Shaping a Nanobody Against a VOC Family Protein

The target is an Actinomycetes protein of the vicinal oxygen chelate (VOC) family, or possibly one domain of it. The site spans strands, loops and helices, and mixes aromatic side chains with acidic ones.

Target sequence: MAIVRPGDLYHLGVVVDDVMTAAHEISEVTGTRWTHPIEFEQWMRFGGIDREIEFVAMYSLDAPHYELIQAIPGTPLGNVTRENAVHHVGYWANDFHADIARLRELGFTEEVLGLDEHLQPWGFAYFLTPGGRRIEIADQSAFEPTWDGFLLAHAQDKT

Starting nanobody (VHH) sequence: QWQLVESGGGLVQAGGSLRLSCTASGFTGRLYAMGWYRQTAGNEREWVAFIYLDGYPNYADSVKGRFTISRDNAKNTVYLQMNSLKPEDTAVYYCAAARYVFSPLSWGQGTPVTVSS

Predicted structure:
């Protein structure tokens, strides 16, 4: 059985030099609406080490969502995504811990693992397919109280 | 370490009001968001209302217009004013808090609310 389904796809991730500039450029063409830049710290495990990483991200308000991430040198988010490529495709987990365990069993490469304050898997993970495609499995419960509520709370135009 | 402490639950007749409060006891700093969930026997907890550090509130559709959430950032305290209560609002109400953007929720012990018809 599939771990996730096409309908679980919720965002396309893109790494950019400047989230505001990239968001503006996309909006000029498409009318896409965005959150404000969201600054946060997140524990991550990659390359065998655990680090608390500072992020700056913006999300488009309408599905399917863009996730713009300001480039973070020295991490898997370190290189600006060029042209029309995407950095990753994000899917909502059905059961986050079970889903990442199944991806490991299938031999997918765990590139990044989000961690809680006790350094336990939490929130999201990036896996690489054998062909090098990056997928994200994201726990919807990380967006309090709901994904839609989170977007509205951070929207530039709060209606 | 620190814990969420609820108060204000009880028995009230339909159409009445209650005010719940919840304080983050022993926490230093500011919580990103605080809010309330509720649970009836045999069901999963459901979201009720949530309020962010800047005071922006979110409400579940079932309580919009009847419940008001507010917070006192200096006291790390969240309040839920529940008006026009209905028997279906009967539940154990749990305080919840997110320490950071994208952090696991911390939970209180719960405070029972019973709305008699």
């Amino acid at each position: 059985m599939a771990i996730v389904r096409p309908g679980d796809l919720y965002h396309l991730g893109v790494v950019v030099d400047d989230v505001m500039t990239a968001a503006h450029e996309i909006s000029e063409v498409t009318g896409t609406r965005w959150t404000h830049p969201i600054e946060f710290e997140q524990w991550m495990r990659f390359g065998g080490i655990d680090r608390e990483i500072e992020f700056v991200a913006m999300y488009s308000l309408d599905a399917p969502h863009y996730e713009l991430i300001q480039a973070i040198p020295g991490t898997p988010l370190g290189n600006v995504t060029r042209e029309n490529a995407v950095h990753h495709v994000g899917y909502w987990a059905n059961d986050f811990h079970a889903d990442i365990a199944r991806l490991r069993e299938l031999g997918f490469t765990e590139e990044v693992l989000g961690l809680d304050e006790h350094l336990q898997p939490w929130g999201f993970a990036y896996f690489l397919t054998p062909g090098g495609r990056r997928i994200e499995i994201a726990d919807q419960s990380a967006f309090e109280p709901t994904w839609d509520g989170f977007l509205l709370a951070h929207a530039q135009d709060k209606t | 370490q620190w814990q969420l402490v609820e108060s204000g639950g009880g028995l009230v007749q339909a159409g009445g009001s209650l005010r719940l409060s919840c304080t983050a006891s022993g926490f230093t700093g500011r919580l990103y968001a605080m809010g309330w969930y509720r649970q009836t026997a045999g069901n999963e907890r459901e979201w009720v209302a949530f309020i962010y550090l800047d005071g922006y509130p979110n409400y579940a559709d079932s309580v919009k217009g009847r419940f008001t959430i507010s917070r006192d950032n200096a006291k790390n305290t969240v309040y839920l004013q529940m008006n026009s209560l209905k028997p279906e609002d009967t539940a154990v109400y749990y305080c919840a808090a997110a320490r950071y953007v994208f952090s696991p929720l911390s939970w209180g012990q719960g405070t029972p609310v019973t709305v008699s018809s």

Residues are numbered sequentially along each chain, not by an antibody convention. All structures and outcomes here come from computer prediction rather than laboratory measurement.

In the starting design, Val101, Phe102 and Pro104 of the binder's CDR3 loop cover a hydrophobic patch that includes target Phe40 and Trp122. CDR2 lies along the target's C-terminal stretch, and CDR1 meets target His154. Each mutant is built on and compared with the current lead, initially this design.

With Ala98Lys in CDR3, predicted affinity increases. Alanine rests against target Glu144, whereas the longer lysine donates a hydrogen bond to the backbone of target Ala142. That bond, or the positive charge near an acidic loop, probably outweighs the loss of a hydrogen bond between binder Asn58 and the backbone of target Gly149. This mutant becomes the current lead.

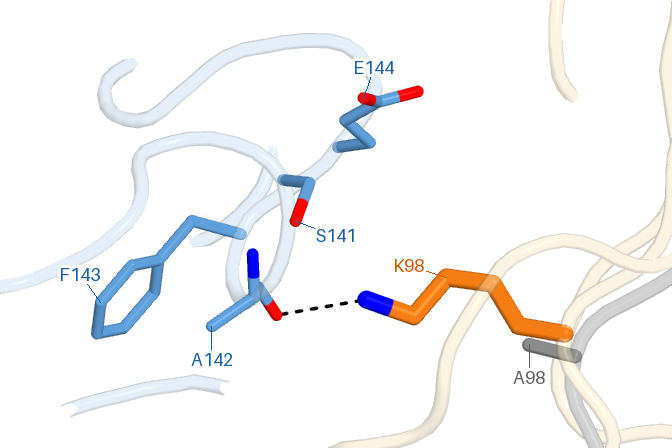
Ala98Lys near target Ala142 and Glu144, with the old side chain gray, the new one orange and target residues blue. Throughout, dashed lines are the polar contacts of just the one model drawn; some don't hold up in repeat predictions, and the text doesn't count them.

Leu105Lys, also in CDR3, is predicted to diminish binding. The lysine keeps leucine's contact with target Glu144 and adds a salt bridge to it. Elsewhere, however, binder Arg99 loses its salt bridge to target Glu117, and binder Phe102 trades target Phe150 for Gln42. The new ion pair may not repay the cost of stripping water from a charged group.

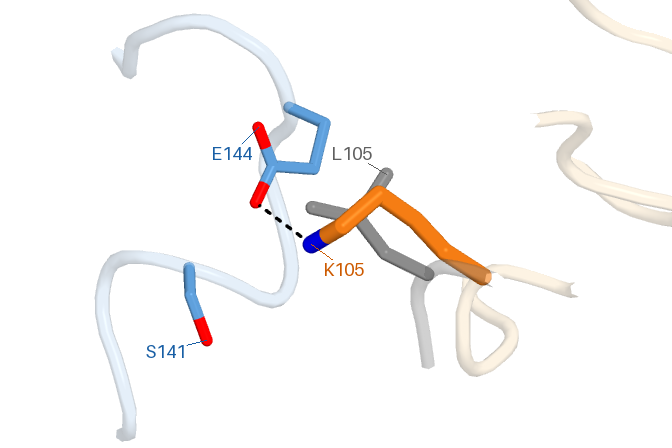
Leu105Lys beside target Ser141 and Glu144.

The Lys98Asn mutant is a poorer predicted binder. Asparagine, shorter and uncharged, gives up the bond to target Ala142 and finds no lasting partner. Binder Asn58 regains its bond to target Gly149, but binder Arg99 and Phe102 part from target Glu117 and Ala142, respectively. Polarity alone apparently cannot replace lysine's reach and charge.

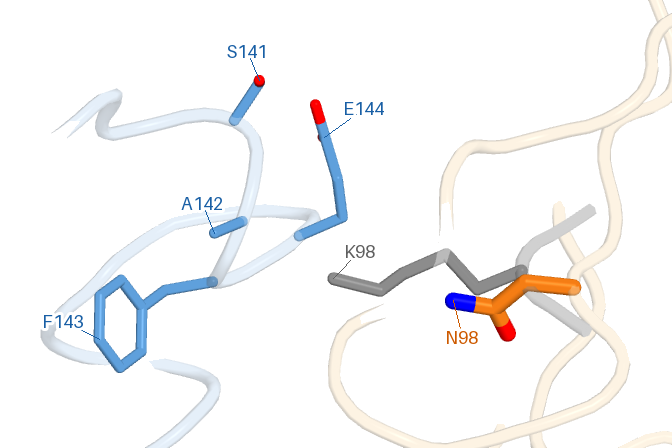
Lys98Asn with target Ser141 through Glu144.

Tyr100Phe leaves predicted affinity essentially unchanged. Either ring only grazes target Glu117, so the tyrosine hydroxyl at this CDR3 position seems to contribute little. The current lead keeps its tyrosine.

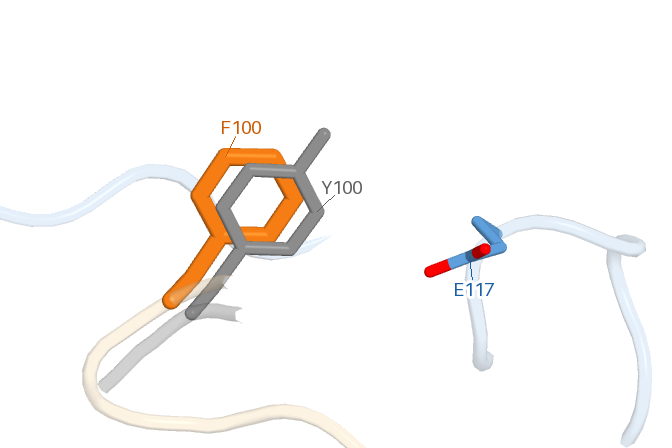
Tyr100Phe next to target Glu117.

Phe102Leu is computed to be neutral and is not kept. Like phenylalanine, leucine nestles against target Phe40, Trp122, Ala142 and Phe143, although contact with target Phe150 and the salt bridge from binder Arg99 disappear. The patch appears to accept an aliphatic side chain about as readily as an aromatic one.

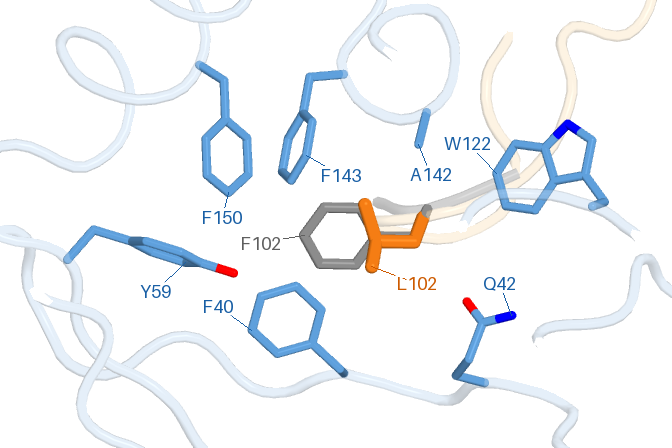
Phe102Leu among target Phe40, Trp122, Ala142, Phe143 and Phe150.

In CDR1, Tyr32Phe decreases predicted affinity. The ring still lies against target His154, but without its hydroxyl it cannot hydrogen bond to the histidine. As no other contact changes, that bond is the likely source of tyrosine's advantage.

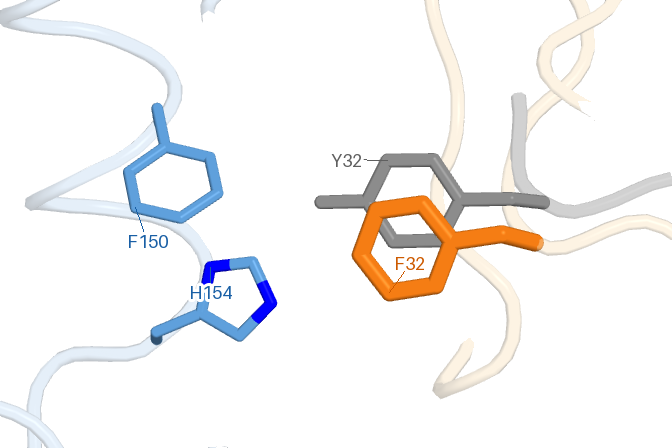
Tyr32Phe beside target Phe150 and His154.

Val101Trp in CDR3 is computed to be strongly unfavorable. In the current lead, valine lightly brushes target Ile38, Ala142 and Phe150. With tryptophan, the nanobody cannot be placed reliably on the target, so there are no new contacts to inspect. The indole may simply be too large, since light contact does not guarantee spare room.

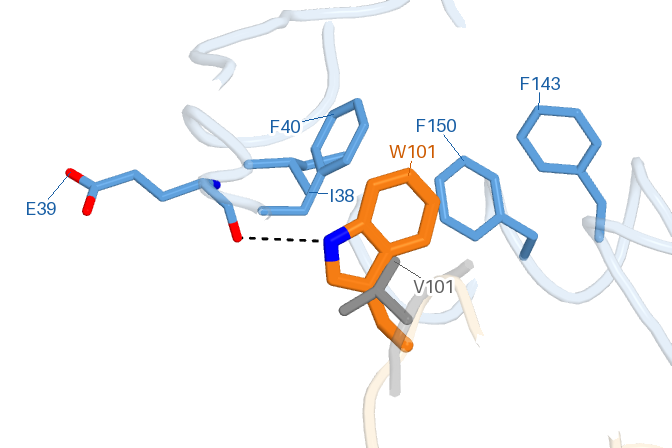
Val101Trp near target Ile38, Phe40 and Phe150.

The combination Tyr32Ile/Phe50Leu/Lys98Asp/Phe102Tyr gives a far poorer predicted binder, again with no trustworthy bound arrangement. It removes the groups that hydrogen bond to target His154 and Ala142, along with the CDR2 ring that rests on target Pro145. It could also put a negative charge near target Glu144 and a hydroxyl in the hydrophobic patch. Any of these might hurt, and their effects cannot be separated.

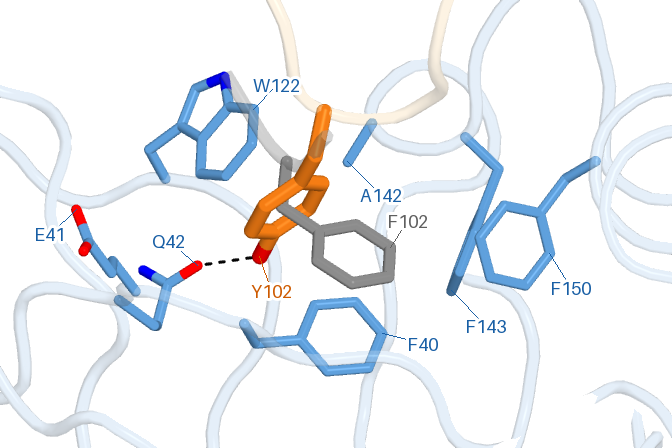
Phe102Tyr among target Phe40, Trp122, Phe143 and Phe150.

With Leu105His, predicted affinity decreases. Histidine still lies against target Glu144, while binder Phe102 leaves target Phe150 for Gln42 and Gly123, and binder Tyr100 picks up target Glu41. These shifts do not clearly explain the result. Taken with Leu105Lys, it suggests that nonpolar leucine fits better here than a polar residue, despite the acidic neighbor.

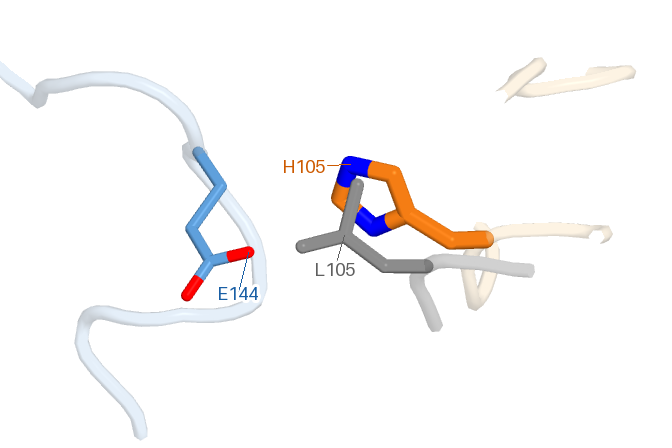
Leu105His next to target Glu144.

Tyr100Arg has no clear effect on predicted binding. In place of a glancing contact with target Glu117, arginine forms salt bridges to target Glu41 and Glu52. Binder Asn58 recovers its backbone bond, and binder Phe102 exchanges target Phe150 for Gln42. Water competes well for surface charges, which may be why the new pairs bring no net gain. The mutation is set aside.

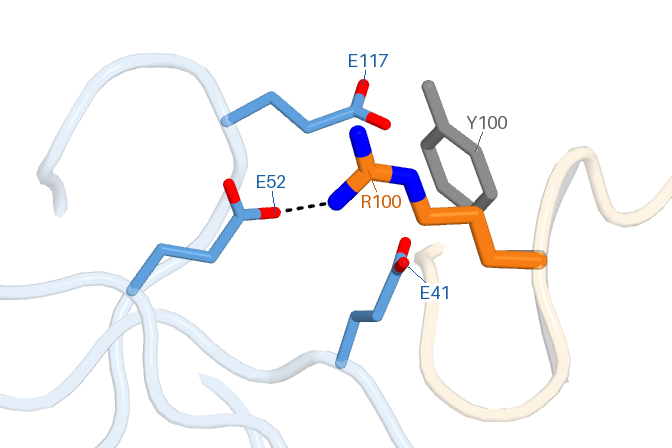
Tyr100Arg with target Glu41, Glu52 and Glu117.

Asn58Asp in CDR2 is predicted to boost binding. Asparagine skims target Thr146 and Gly149, and the similarly sized aspartate skims only Gly149, so direct contacts do not account for the gain. A longer-range effect of the charge is possible. The current lead now carries Asn58Asp/Ala98Lys.

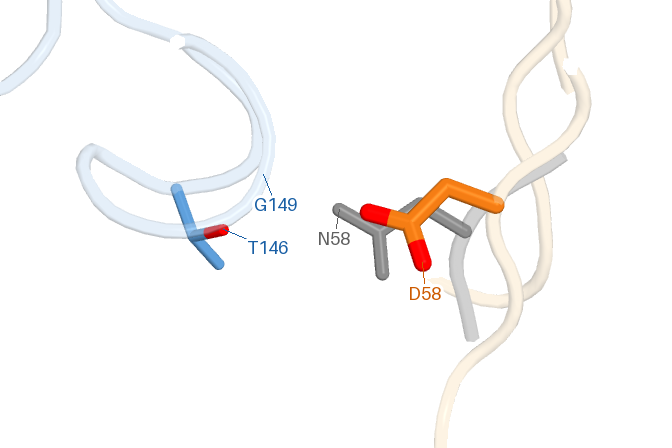
Asn58Asp near target Thr146 and Gly149.

For Asp54Ser/Lys98Leu/Ser103Arg/Pro104Glu, predicted affinity decreases sharply. Binder Arg103 forms salt bridges to target Glu41, Glu52 and Glu117, where serine made only faint contact. Against that, binder Ser54 lacks the salt bridge to target Lys158, and binder Leu98 cannot make the bonds that the current lead's lysine forms with the backbone of target Ala142 and Glu144. Binder Pro104, which sat against target Asp116 and Trp122, gives way to a negative charge close to that aspartate. Repulsion and lost bonds plausibly overwhelm the new pairs, though no single mutation can be blamed.

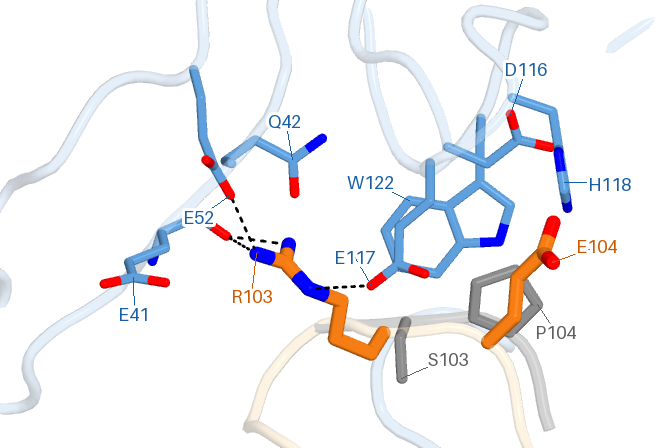
Ser103Arg/Pro104Glu amid target Glu41, Glu52, Asp116, Glu117 and Trp122.

The CDR2 mutation Tyr56Val is computed to be unfavorable. Tyrosine lies across Leu152 and Ala153 on a target helix, whereas valine makes only marginal contact with target Lys158. The short, branched side chain probably cannot cover this nonpolar surface.

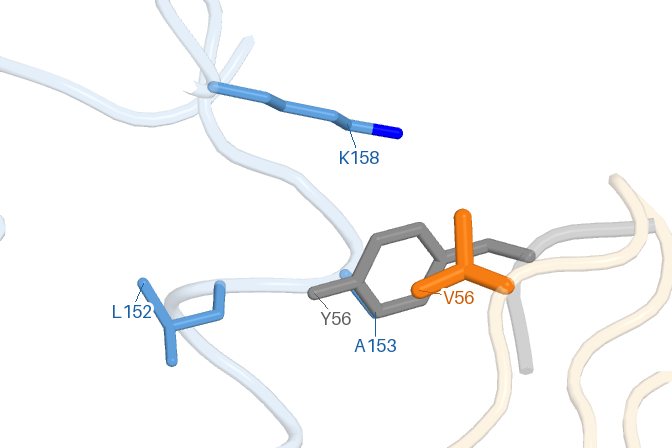
Tyr56Val beside target Leu152, Ala153 and Lys158.

Asp54Asn/Pro57Ala/Lys98Ala/Tyr100Lys is predicted to bind about as well as the current lead, which stays in place. Binder Asn54 exchanges the salt bridge to target Lys158 for a hydrogen bond to the backbone of target Ala153, and binder Lys100 pairs with target Glu52. Position 98 loses its hydrogen bonds, while position 57 has no stable target contact either way. Gains and losses may be canceling.

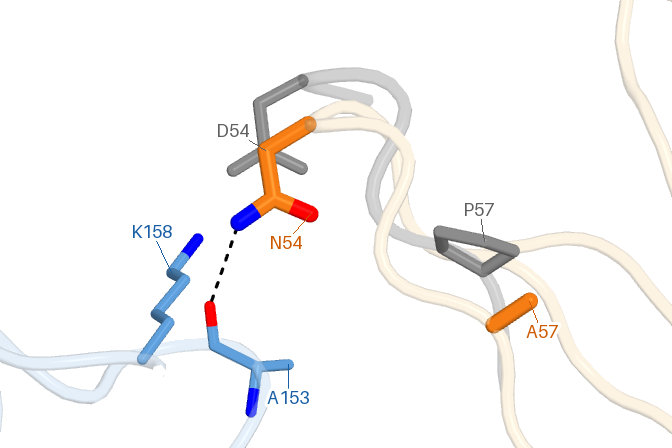
Asp54Asn/Pro57Ala with target Ala153 and Lys158.

Predicted affinity holds steady with Asp54Glu, which is not adopted. Glutamate preserves the charge but loses the salt bridge to target Lys158 and settles on no other partner. That bridge therefore seems to be worth little.

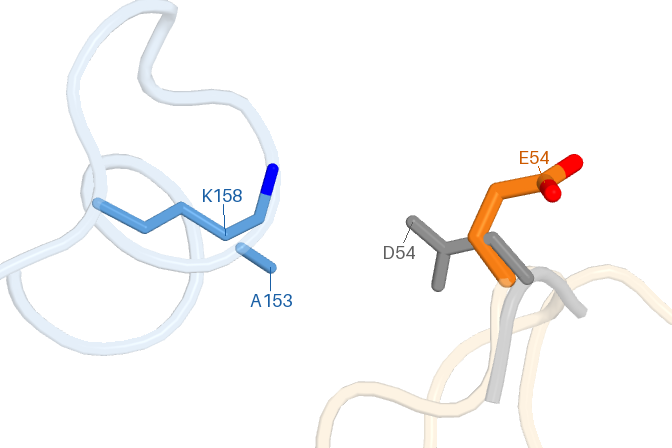
Asp54Glu near target Ala153 and Lys158.

Ala33Gly/Asp54Asn/Pro57Ala/Tyr100Lys is a better predicted binder and becomes the current lead. Binder Asn54 again bonds to the backbone of target Ala153, and binder Lys100 now bridges to both Glu41 and Glu52 of the target. Binder Tyr52 gains a hydrogen bond to the backbone of target Phe150, while binder Phe102 loses touch with that residue. Positions 33 in CDR1 and 57 in CDR2 make no persistent target contact, so any effect of theirs is presumably indirect. This mutant differs from Asp54Asn/Pro57Ala/Lys98Ala/Tyr100Lys in both keeping Lys98 and adding Gly33, and either or both could explain its advantage.

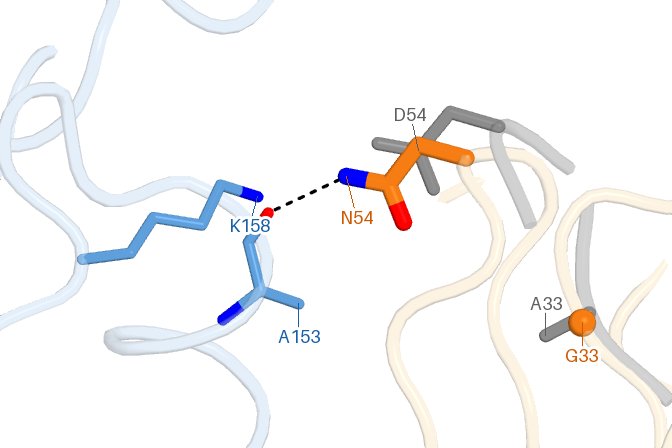
Asp54Asn and Ala33Gly with target Ala153 and Lys158.

The best design overall is thus Ala33Gly/Asp54Asn/Pro57Ala/Asn58Asp/Ala98Lys/Tyr100Lys. It is a far better predicted binder than the starting nanobody, although its interface is modeled with only moderate confidence.

Final sequence: QWQLVESGGGLVQAGGSLRLSCTASGFTGRLYGMGWYRQTAGNEREWVAFIYLNGYADYADSVKGRFTISRDNAKNTVYLQMNSLKPEDTAVYYCAAKRKVFSPLSWGQGTPVTVSS

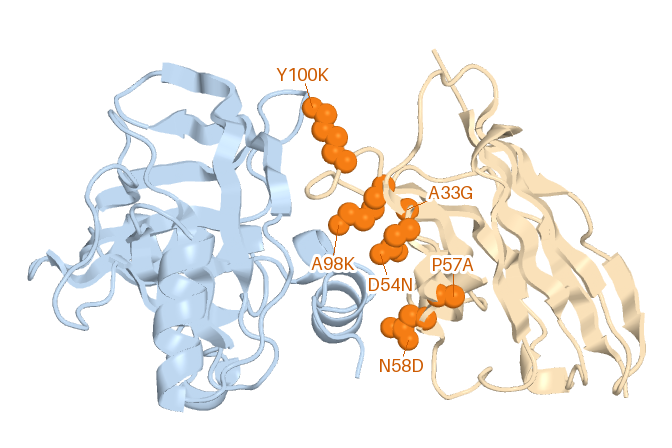
The final complex, with the target pale blue, the binder pale orange and side chains that differ from the start as orange spheres.

Against this target, the predictions favor a hydrophobic CDR3 center surrounded by hydrogen bonds. The center takes a compact valine at binder position 101 and phenylalanine or leucine at 102, with Pro104 against target Trp122 and Leu105 against target Glu144. Around it, the preferred residues are tyrosine at 32 to bond with target His154, tyrosine at 56 to cover the helix, and lysine at 98 to reach the backbone of target Ala142. Binder Tyr37, Trp47, Phe50, Tyr52 and Arg99 also line the interface, but none is tested alone.

Aspartate is favored at 58 for unclear reasons, and Gly33, Asn54, Ala57 and Lys100 are supported only as a group. The predictions argue against great bulk at 101, lysine or histidine at 105, a short side chain at 56, loss of the hydroxyl at 32 and, more tentatively, an acid at 104. Although the site is rich in glutamates, adding a salt bridge to them is not in itself enough to raise predicted affinity.